The binder covers a surface at the C-terminal end of bacterial small ribosomal subunit protein bS20, made of helical segments, a short connecting loop and the chain's tail. It is an antibody Fv, with heavy (HC) and light (LC) chains each numbered sequentially from the first residue shown. Nothing here has been measured: all structures and effects on binding are computational predictions.

Target: MANIKSQIKRNRQNEKRRLRNRTVRGTARTAVNNARKVVETGKPESKEAVMKAISMLDKAAEKGVIHKNNAARRKSRLMKHLAALTGKSE

Starting design: VH: DVQLVESGGGLVQPGGSRKLSCAASGFTIRSYYMHWVRQAPEKGLEWVAYISPGEDLDYYADTVKGRFTISRDNPKNTLFLQMTSLRSEDTAMYYCARGLTKGRSSRLRMGVWGAGTTVTVSS VL: DIQLTQSPASLAVSLGQRVTISCRASESLDENSPDRLQWYQQKPGQPPKLLIYAASKLASGVPARFSGSGSGTDFSLNIHPVEEDDIAMYFCQQGTQVPPTFGGGTKLEIK

Predicted starting complex, target first:
Amino acid sequence: MANIKSQIKRNRQNEKRRLRNRTVRGTARTAVNNARKVVETGKPESKEAVMKAISMLDKAAEKGVIHKNNAARRKSRLMKHLAALTGKSE
Amino acid sequence: DVQLVESGGGLVQPGGSRKLSCAASGFTIRSYYMHWVRQAPEKGLEWVAYISPGEDLDYYADTVKGRFTISRDNPKNTLFLQMTSLRSEDTAMYYCARGLTKGRSSRLRMGVWGAGTTVTVSS
Amino acid sequence: DIQLTQSPASLAVSLGQRVTISCRASESLDENSPDRLQWYQQKPGQPPKLLIYAASKLASGVPARFSGSGSGTDFSLNIHPVEEDDIAMYFCQQGTQVPPTFGGGTKLEIK
Repeated sequence: MANIKSQIKRNRQNEKRRLRNRTVRGTARTAVNNARKVVETGKPESKEAVMKAISMLDKAAEKGVIHKNNAARRKSRLMKHLAALTGKSE
Repeated sequence: DVQLVESGGGLVQPGGSRKLSCAASGFTIRSYYMHWVRQAPEKGLEWVAYISPGEDLDYYADTVKGRFTISRDNPKNTLFLQMTSLRSEDTAMYYCARGLTKGRSSRLRMGVWGAGTTVTVSS
Repeated sequence: DIQLTQSPASLAVSLGQRVTISCRASESLDENSPDRLQWYQQKPGQPPKLLIYAASKLASGVPARFSGSGSGTDFSLNIHPVEEDDIAMYFCQQGTQVPPTFGGGTKLEIK
């Protein structure tokens, strides 16, 4: 009986963690996809969209939901895309 | 020897559909921004759509959004424009155009143009 | 969307003269945008041909008698000296933002 109760509790906590990780990964993916689309327009909103996506990638990497090397590569690609399409006005 | 050759134009009734093709030679279509630009008889130029290299992001003029679809077949080195719900206002010469250089920094400079294919929407 | 207004709509000049065609944008074109403003030539019965890109750079094979200048909202195409081969429509096109937009065109004729 004690082993069964411990297994049930462990299974509930594992499922809760899996759902949370899926949401965090999905939020980062959505922000990255939006940033890619907005950057193509060349409009001022591009910087804000890219910074939001970078923030979501950083959060996902901090939580261990995606690998930090993956997050770094995606951020680098977004920044290069932004620079190529909107110039480097600073 | 860089060349773009459009085909598939012709006469079509309002509400009809037409698919235009643009055969590319002398370069790899996948590596460039590809555009459709149209010109009504004795009128100016109107950009219709583009498709990006690599990631296949596509954009449309508001006048055609929801009715036209740009696509490409990279193995066949061919660009397409699927047109539906055609209107008389869509009557034009349709040009296929390529970005001047590879990559993302020169996407809206149309450096290579085909000779065009005419679409006439008439009842 | 960025609107482009060309002037004049048409003009006729003598061979050897200087022509200036104006293009005004409804909002400033970002000077750091790699595309900014293009000029195209379209001869009768032909597709457009790129003449000038990034406001001032000559496309390959374009004669030096063509030049482009301008910044902000005001851009110009200059042709000097005008030759008979220059009979065409001329269009400006902004590439700063999607959708790219064209000016209404300028018809150049020889007197």

## Variant 1: LC 34

Problem: LC Pro34, in CDR-L1, grazes target Ala84, Leu85 and Gly87. What follows from mutating proline 34 to arginine?

Solution: Computed binding holds steady, so the starting design remains the current lead. Arginine rests against Gly87 but finds no salt bridge.

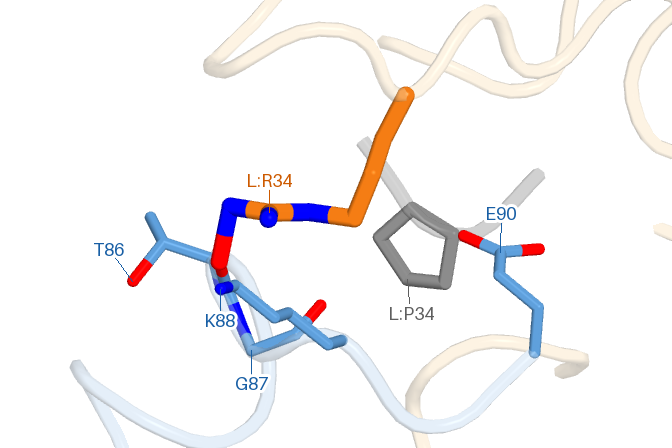
LC proline 34 to arginine near target Thr86, Gly87, Lys88 and Glu90, with the old binder overlaid on the new pose (old side chain gray, new orange, target blue). Here and below, any dashes link polar atoms that lie close in one sampled model; only those that persist from model to model count as bonds in the text.

## Variant 2: HC 104 and LC 97

Problem: HC Arg104 (CDR-H3) lies against target His81, and LC Gln97 (CDR-L3) against Lys43. What if we change arginine 104 to lysine and glutamine 97 to arginine?

Solution: The pair is predicted to weaken binding and is dropped. No reliable pose emerges. Arginine may repel Lys43, but the two effects cannot be separated.

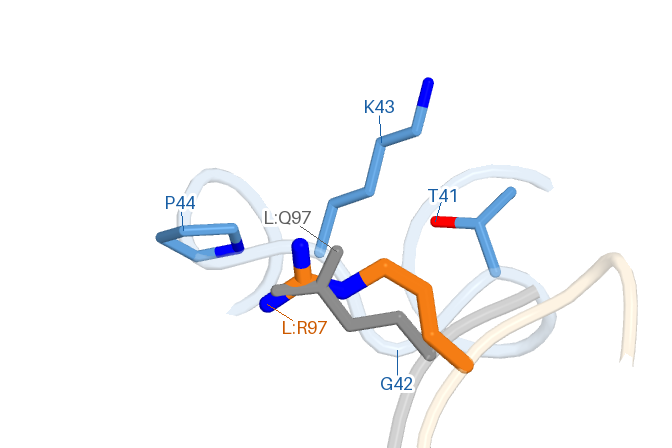
LC glutamine 97 to arginine beside target Thr41 through Pro44.

## Variant 3: HC 57 and 107

Problem: HC Leu57 (CDR-H2) and Arg107 (CDR-H3) both touch target Glu40, and the arginine hydrogen-bonds to its backbone. How do leucine 57 to lysine and arginine 107 to alanine fare together?

Solution: Predicted affinity decreases, and the current lead stays. The pose is uncertain. Alanine cannot replace arginine's side-chain interactions, though the lysine may also contribute.

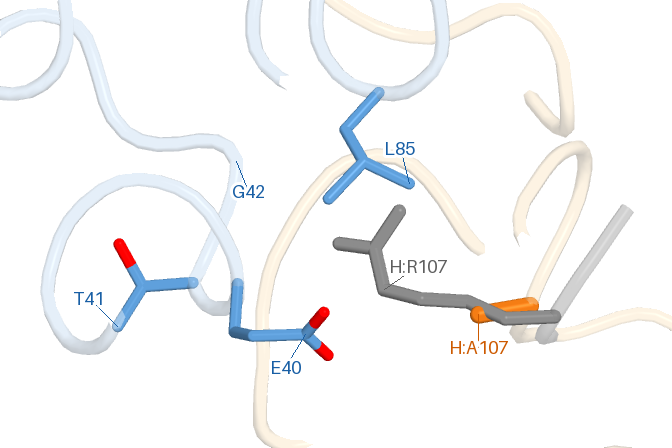
HC arginine 107 to alanine, overlaid on the earlier pose, near target Glu40, Thr41, Gly42 and Leu85.

## Variant 4: HC 104

Problem: HC Arg104 contacts only target His81. What does arginine 104 to methionine do?

Solution: Computed binding goes up, and this variant becomes the current lead. Methionine packs against Glu40 and Leu85 as well as His81. A flexible, uncharged chain probably suits this partly hydrophobic patch better than a charge that must shed water.

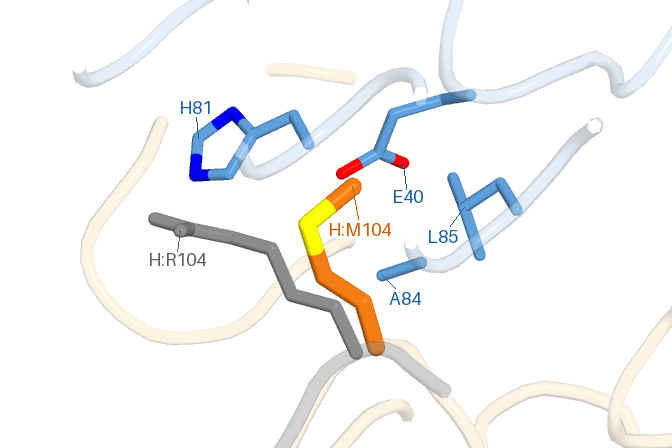
HC arginine 104 to methionine among target Glu40, His81, Ala84 and Leu85.

## Variant 5: HC 50

Problem: HC Tyr50, in CDR-H2, hydrogen-bonds to target Glu40. What happens with tyrosine 50 to phenylalanine, which removes the hydroxyl?

Solution: Predicted affinity is essentially unchanged, and the mutation is not kept. The ring only brushes Glu40, while HC Ser105 gains a hydrogen bond to target Glu90. The hydroxyl seems dispensable, perhaps because Glu40 has other partners.

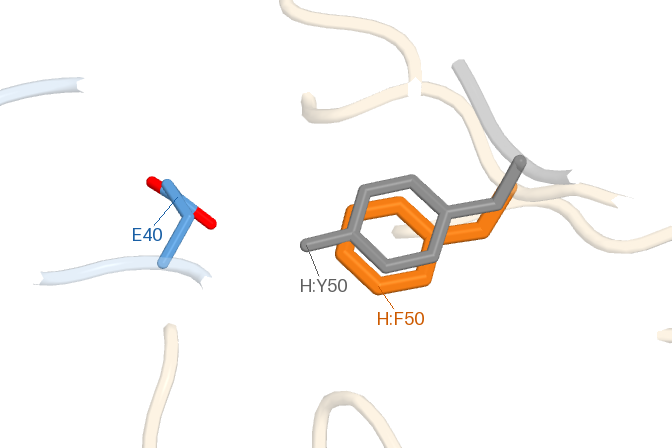
HC tyrosine 50 to phenylalanine beside target Glu40.

## Variant 6: HC 107

Problem: HC Arg107 hydrogen-bonds to the backbone of target Glu40. What is the effect of arginine 107 to tyrosine?

Solution: A large predicted loss rules it out. The model cannot place the binder confidently. A rigid ring may be unable to reach the backbone as arginine does.

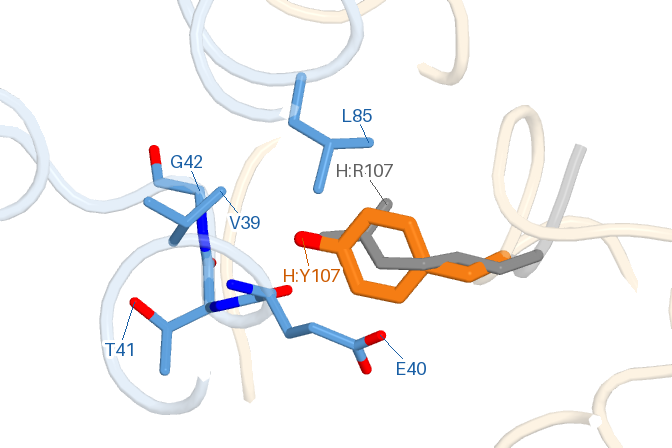
HC arginine 107 to tyrosine, overlaid on the earlier pose, near target Val39 through Gly42 and Leu85.

## Variant 7: LC 33

Problem: LC Ser33 makes glancing contact with target Leu85. Does serine 33 to alanine matter?

Solution: Computed binding hardly moves, and serine stays. Alanine skims Leu85 and Thr86, and HC Ser105 packs against and hydrogen-bonds to target Glu90. Position 33 appears peripheral in this lead.

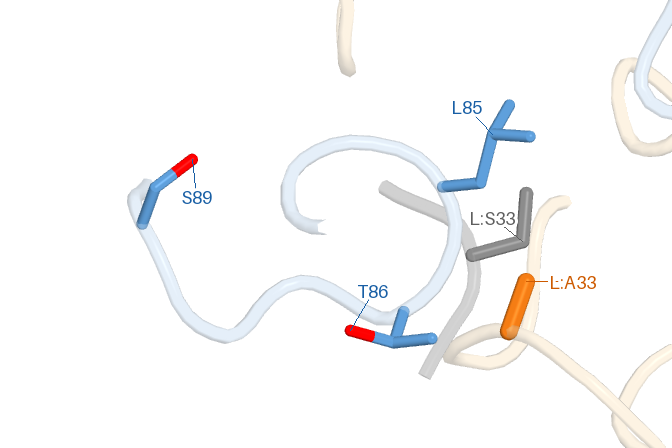
LC serine 33 to alanine near target Leu85, Thr86 and Ser89.

## Variant 8: HC 107

Problem: Return to HC Arg107 and its bond to the target's Glu40 backbone. What about arginine 107 to lysine, which keeps the charge?

Solution: Predicted affinity decreases sharply, so arginine stays. No dependable pose is found. Charge alone seems insufficient; arginine's longer reach and flat guanidinium group, with several hydrogen-bond donors, probably matter.

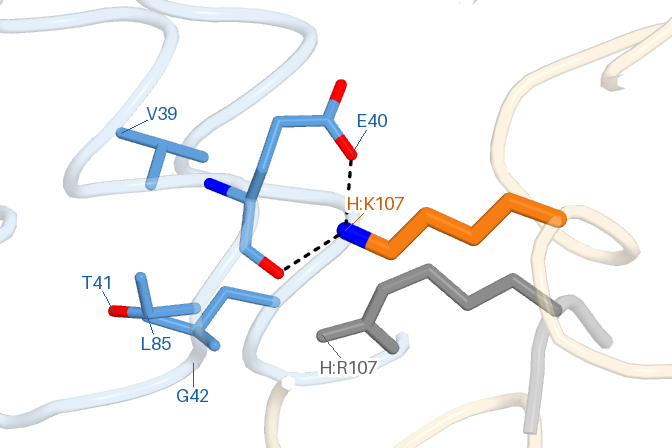
HC arginine 107 to lysine near target Val39 through Gly42 and Leu85.

## Variant 9: LC 30

Problem: LC Asp30 has no stable contact with the target. What comes of reversing its charge, aspartate 30 to arginine?

Solution: The predicted effect is negligible, and the current lead stands. Arginine makes no lasting contact either, which likely explains the result. Elsewhere, HC Arg109 forms a salt bridge with target Glu90 and LC Pro34 meets Gly87, while HC Met104 loses Leu85.

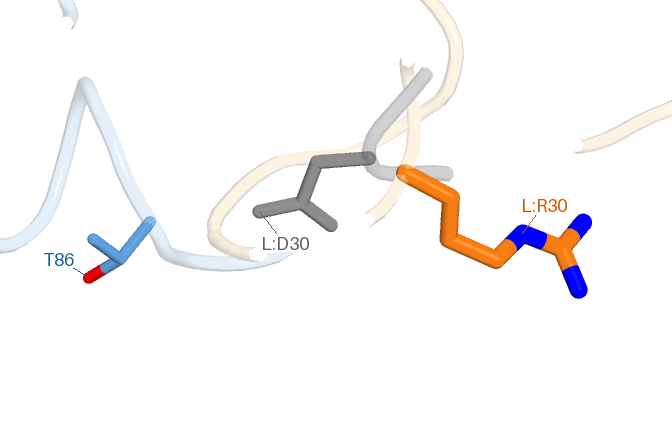
LC aspartate 30 to arginine near target Thr86.

## Variant 10: HC 55

Problem: HC Glu55, in CDR-H2, lies against target Arg36 and forms a salt bridge with it. Where does glutamate 55 to arginine take us?

Solution: Computed binding stays about level, and glutamate is retained. The new arginine has no steady target contact. The bridge apparently contributes little, as is common for ion pairs exposed to water.

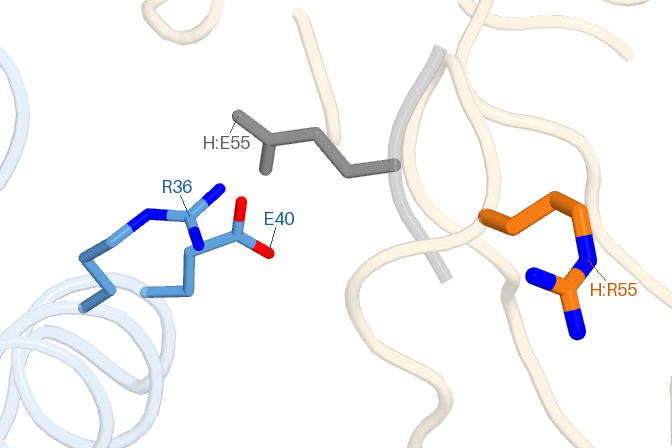
HC glutamate 55 to arginine near target Arg36 and Glu40.

## Variant 11: HC 33 and 50

Problem: HC Tyr33 (CDR-H1) and Tyr50 both hydrogen-bond to target Glu40, and Tyr33 also packs against it. What if we combine tyrosine 33 to histidine with tyrosine 50 to phenylalanine?

Solution: The pair is predicted to strengthen binding, and both mutations enter the current lead. His33 keeps both interactions, while Phe50 just grazes Glu40. HC Leu57 gains target Lys37, LC Asn32 gains Thr86, and HC Met104 loses Leu85. Since Phe50 alone was neutral, the smaller histidine may fit Glu40 better, but it may need Phe50 to do so.

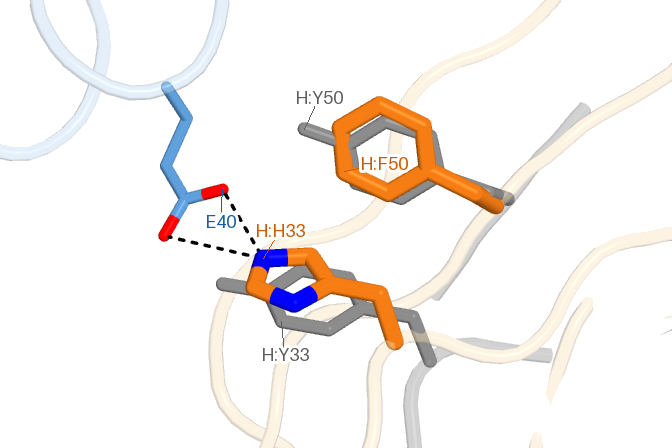
HC tyrosine 33 to histidine and tyrosine 50 to phenylalanine around target Glu40.

## Variant 12: LC 32

Problem: LC Asn32, in CDR-L1, now rests on target Thr86. How does asparagine 32 to aspartate, a similar shape with a charge, perform?

Solution: Computed binding goes down steeply, and the variant is discarded. Aspartate keeps Thr86 and adds a backbone-to-backbone hydrogen bond with Gly87, which LC Pro34 now touches too. However, HC His33 loses its packing on target Glu40, and HC Met104 loses Val39. Partly burying a carboxylate may be costly here.

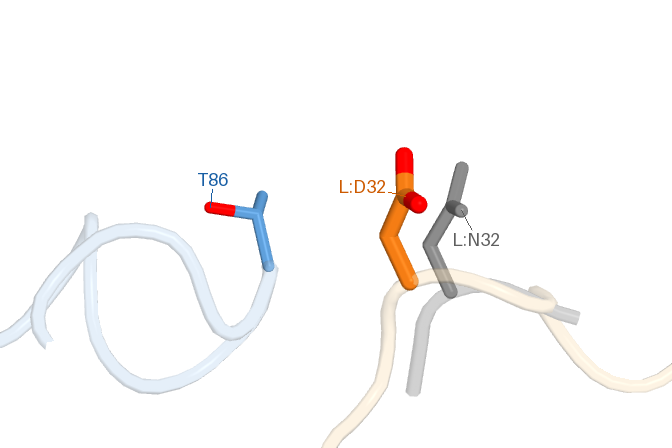
LC asparagine 32 to aspartate beside target Thr86.

## Variant 13: HC 59 and 107

Problem: HC Tyr59 (CDR-H2) hydrogen-bonds to the backbone of target Lys37 and packs on Glu40 and Thr41; HC Arg107 bonds to the Glu40 backbone. What do tyrosine 59 to isoleucine and arginine 107 to glutamate do together?

Solution: They bring a large predicted loss and are not adopted. The pose is unresolved. Both bonds are probably lost, and glutamate may repel Glu40, but neither mutation is tested alone.

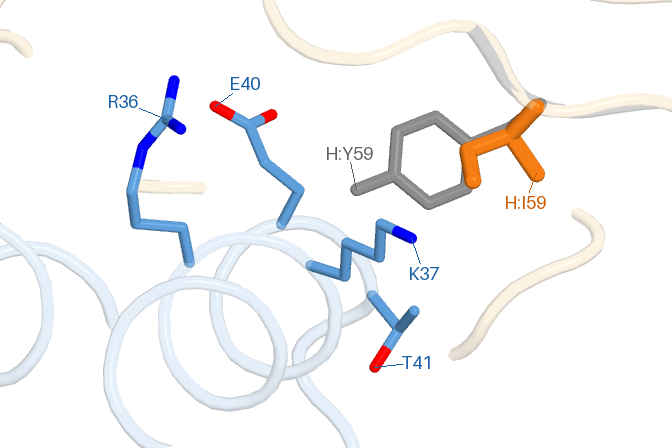
HC tyrosine 59 to isoleucine, overlaid on the earlier pose, near target Arg36, Lys37, Glu40 and Thr41.

## Variant 14: HC 52

Problem: HC Ser52, in CDR-H2, lightly touches target Glu40. What results from serine 52 to glutamate?

Solution: This is predicted to weaken binding greatly, so serine stays. There is no trustworthy pose to inspect. A larger, acidic side chain likely crowds and repels Glu40.

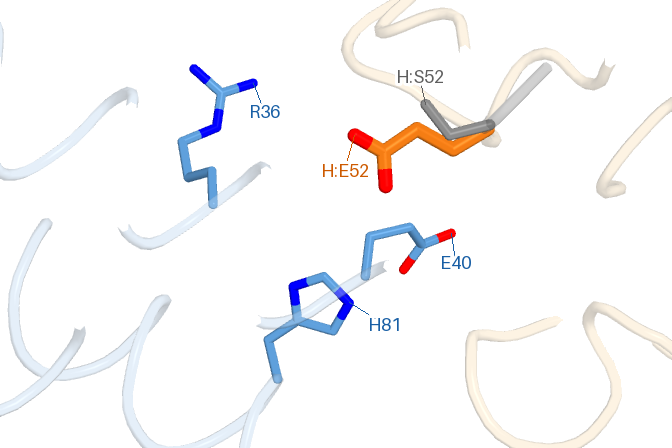
HC serine 52 to glutamate near target Arg36, Glu40 and His81.

## Variant 15: HC 107

Problem: HC Arg107 still bonds to the target's Glu40 backbone. What about a small polar residue, arginine 107 to threonine?

Solution: Predicted affinity decreases markedly, and the current lead is unchanged. The binder finds no convincing placement. Threonine is presumably too short to stand in for the guanidinium group.

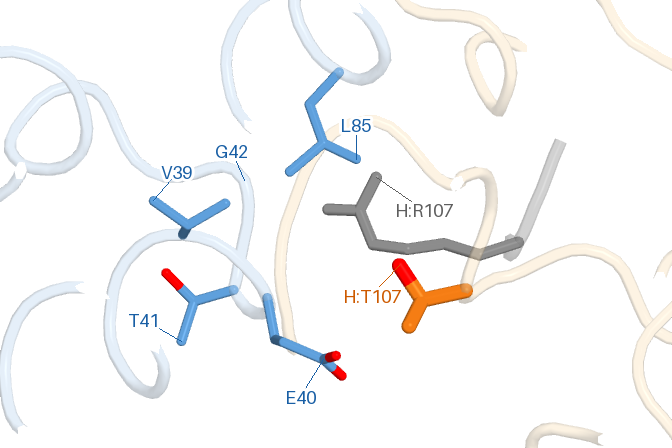
HC arginine 107 to threonine near target Val39 through Gly42 and Leu85.

## Variant 16: HC 107 and LC 32

Problem: HC Arg107 contacts the target's Glu40 backbone, and LC Asn32 its Thr86. How does arginine 107 to tyrosine behave alongside asparagine 32 to threonine?

Solution: Computed binding goes far down, and neither mutation is kept. The pose is again uncertain. Tyr107 alone caused a large predicted loss earlier, so we learn little about Thr32.

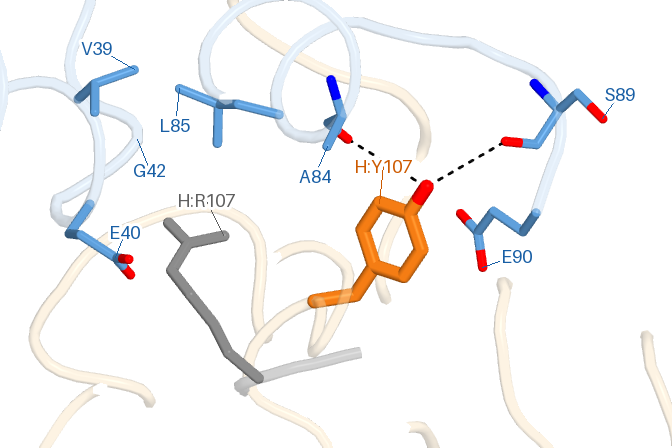
HC arginine 107 to tyrosine near target Val39, Glu40, Gly42, Ala84, Leu85, Ser89 and Glu90.

## Variant 17: LC 32

Problem: LC Asn32 touches only target Thr86. What does asparagine 32 to phenylalanine change?

Solution: A predicted gain makes this the current lead. The ring contacts Gly42, Lys43, Pro44, Ser46, Leu82, Leu85 and Thr86, apparently filling a largely nonpolar hollow between the loop and the C-terminal helix. LC Arg36 gains hydrogen bonds to the backbone of target Ala84 and Leu85, while LC Pro34 loses Leu85.

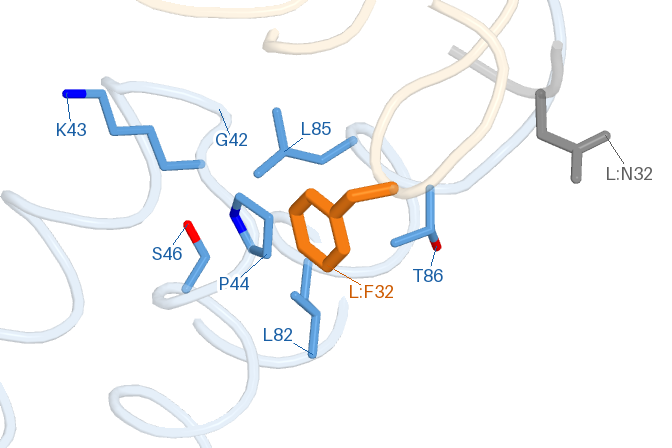
LC asparagine 32 to phenylalanine, with the old binder overlaid on the new pose, among target Gly42, Lys43, Pro44, Ser46, Leu82, Leu85 and Thr86.

## Variant 18: LC 32 and 34

Problem: LC Phe32 sits in that hollow, and LC Pro34 touches target Thr86. What follows from phenylalanine 32 to tyrosine with proline 34 to glutamine?

Solution: Predicted affinity decreases, so the current lead stands. Tyrosine retains only Thr86, glutamine meets Gly87, and HC Arg107 loses a salt bridge with target Glu40. The hollow may not accommodate a hydroxyl, or removing proline may loosen the loop.

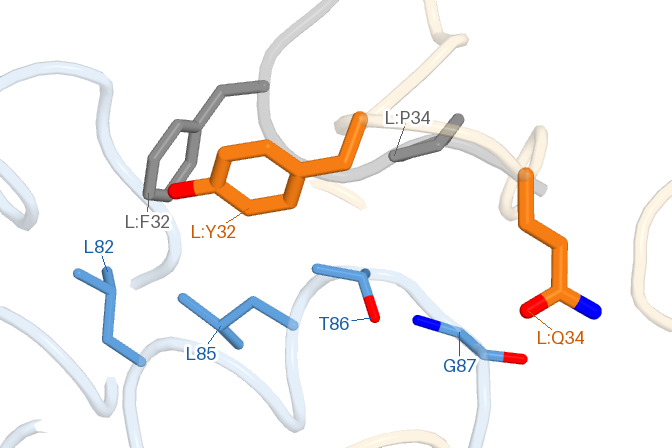
LC phenylalanine 32 to tyrosine and proline 34 to glutamine, with the old binder overlaid on the new pose, near target Leu82, Leu85, Thr86 and Gly87.

## What the target asks of a binder

The best design is variant 17, which carries HC His33, Phe50 and Met104 and LC Phe32. Its predicted interface is confident, and its computed binding is far stronger than at the start.

Final design: VH: DVQLVESGGGLVQPGGSRKLSCAASGFTIRSYHMHWVRQAPEKGLEWVAFISPGEDLDYYADTVKGRFTISRDNPKNTLFLQMTSLRSEDTAMYYCARGLTKGMSSRLRMGVWGAGTTVTVSS VL: DIQLTQSPASLAVSLGQRVTISCRASESLDEFSPDRLQWYQQKPGQPPKLLIYAASKLASGVPARFSGSGSGTDFSLNIHPVEEDDIAMYFCQQGTQVPPTFGGGTKLEIK

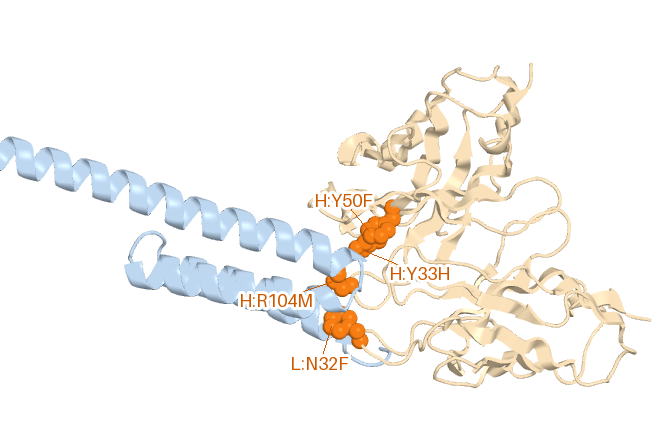
The final complex, with the target pale blue, the binder pale orange and the mutated side chains as orange spheres.

The predictions favor surrounding target Glu40 with well-placed partners. Above all they favor arginine at HC 107, which bonds to its backbone and pairs with its charge. Histidine at HC 33 supplies another hydrogen bond, in company with Phe50, while HC Tyr59 holds the backbone of target Lys37.

They also favor nonpolar side chains on both sides of target Leu85: methionine at HC 104, against Val39 and His81, and phenylalanine at LC 32, in the hollow by Pro44 and Leu82.

Avoid replacing HC Arg107, even with lysine, and avoid acidic residues at HC 52 or LC 32. Charge changes at HC 55, LC 30 and LC 34 make little predicted difference in the designs where they are tried.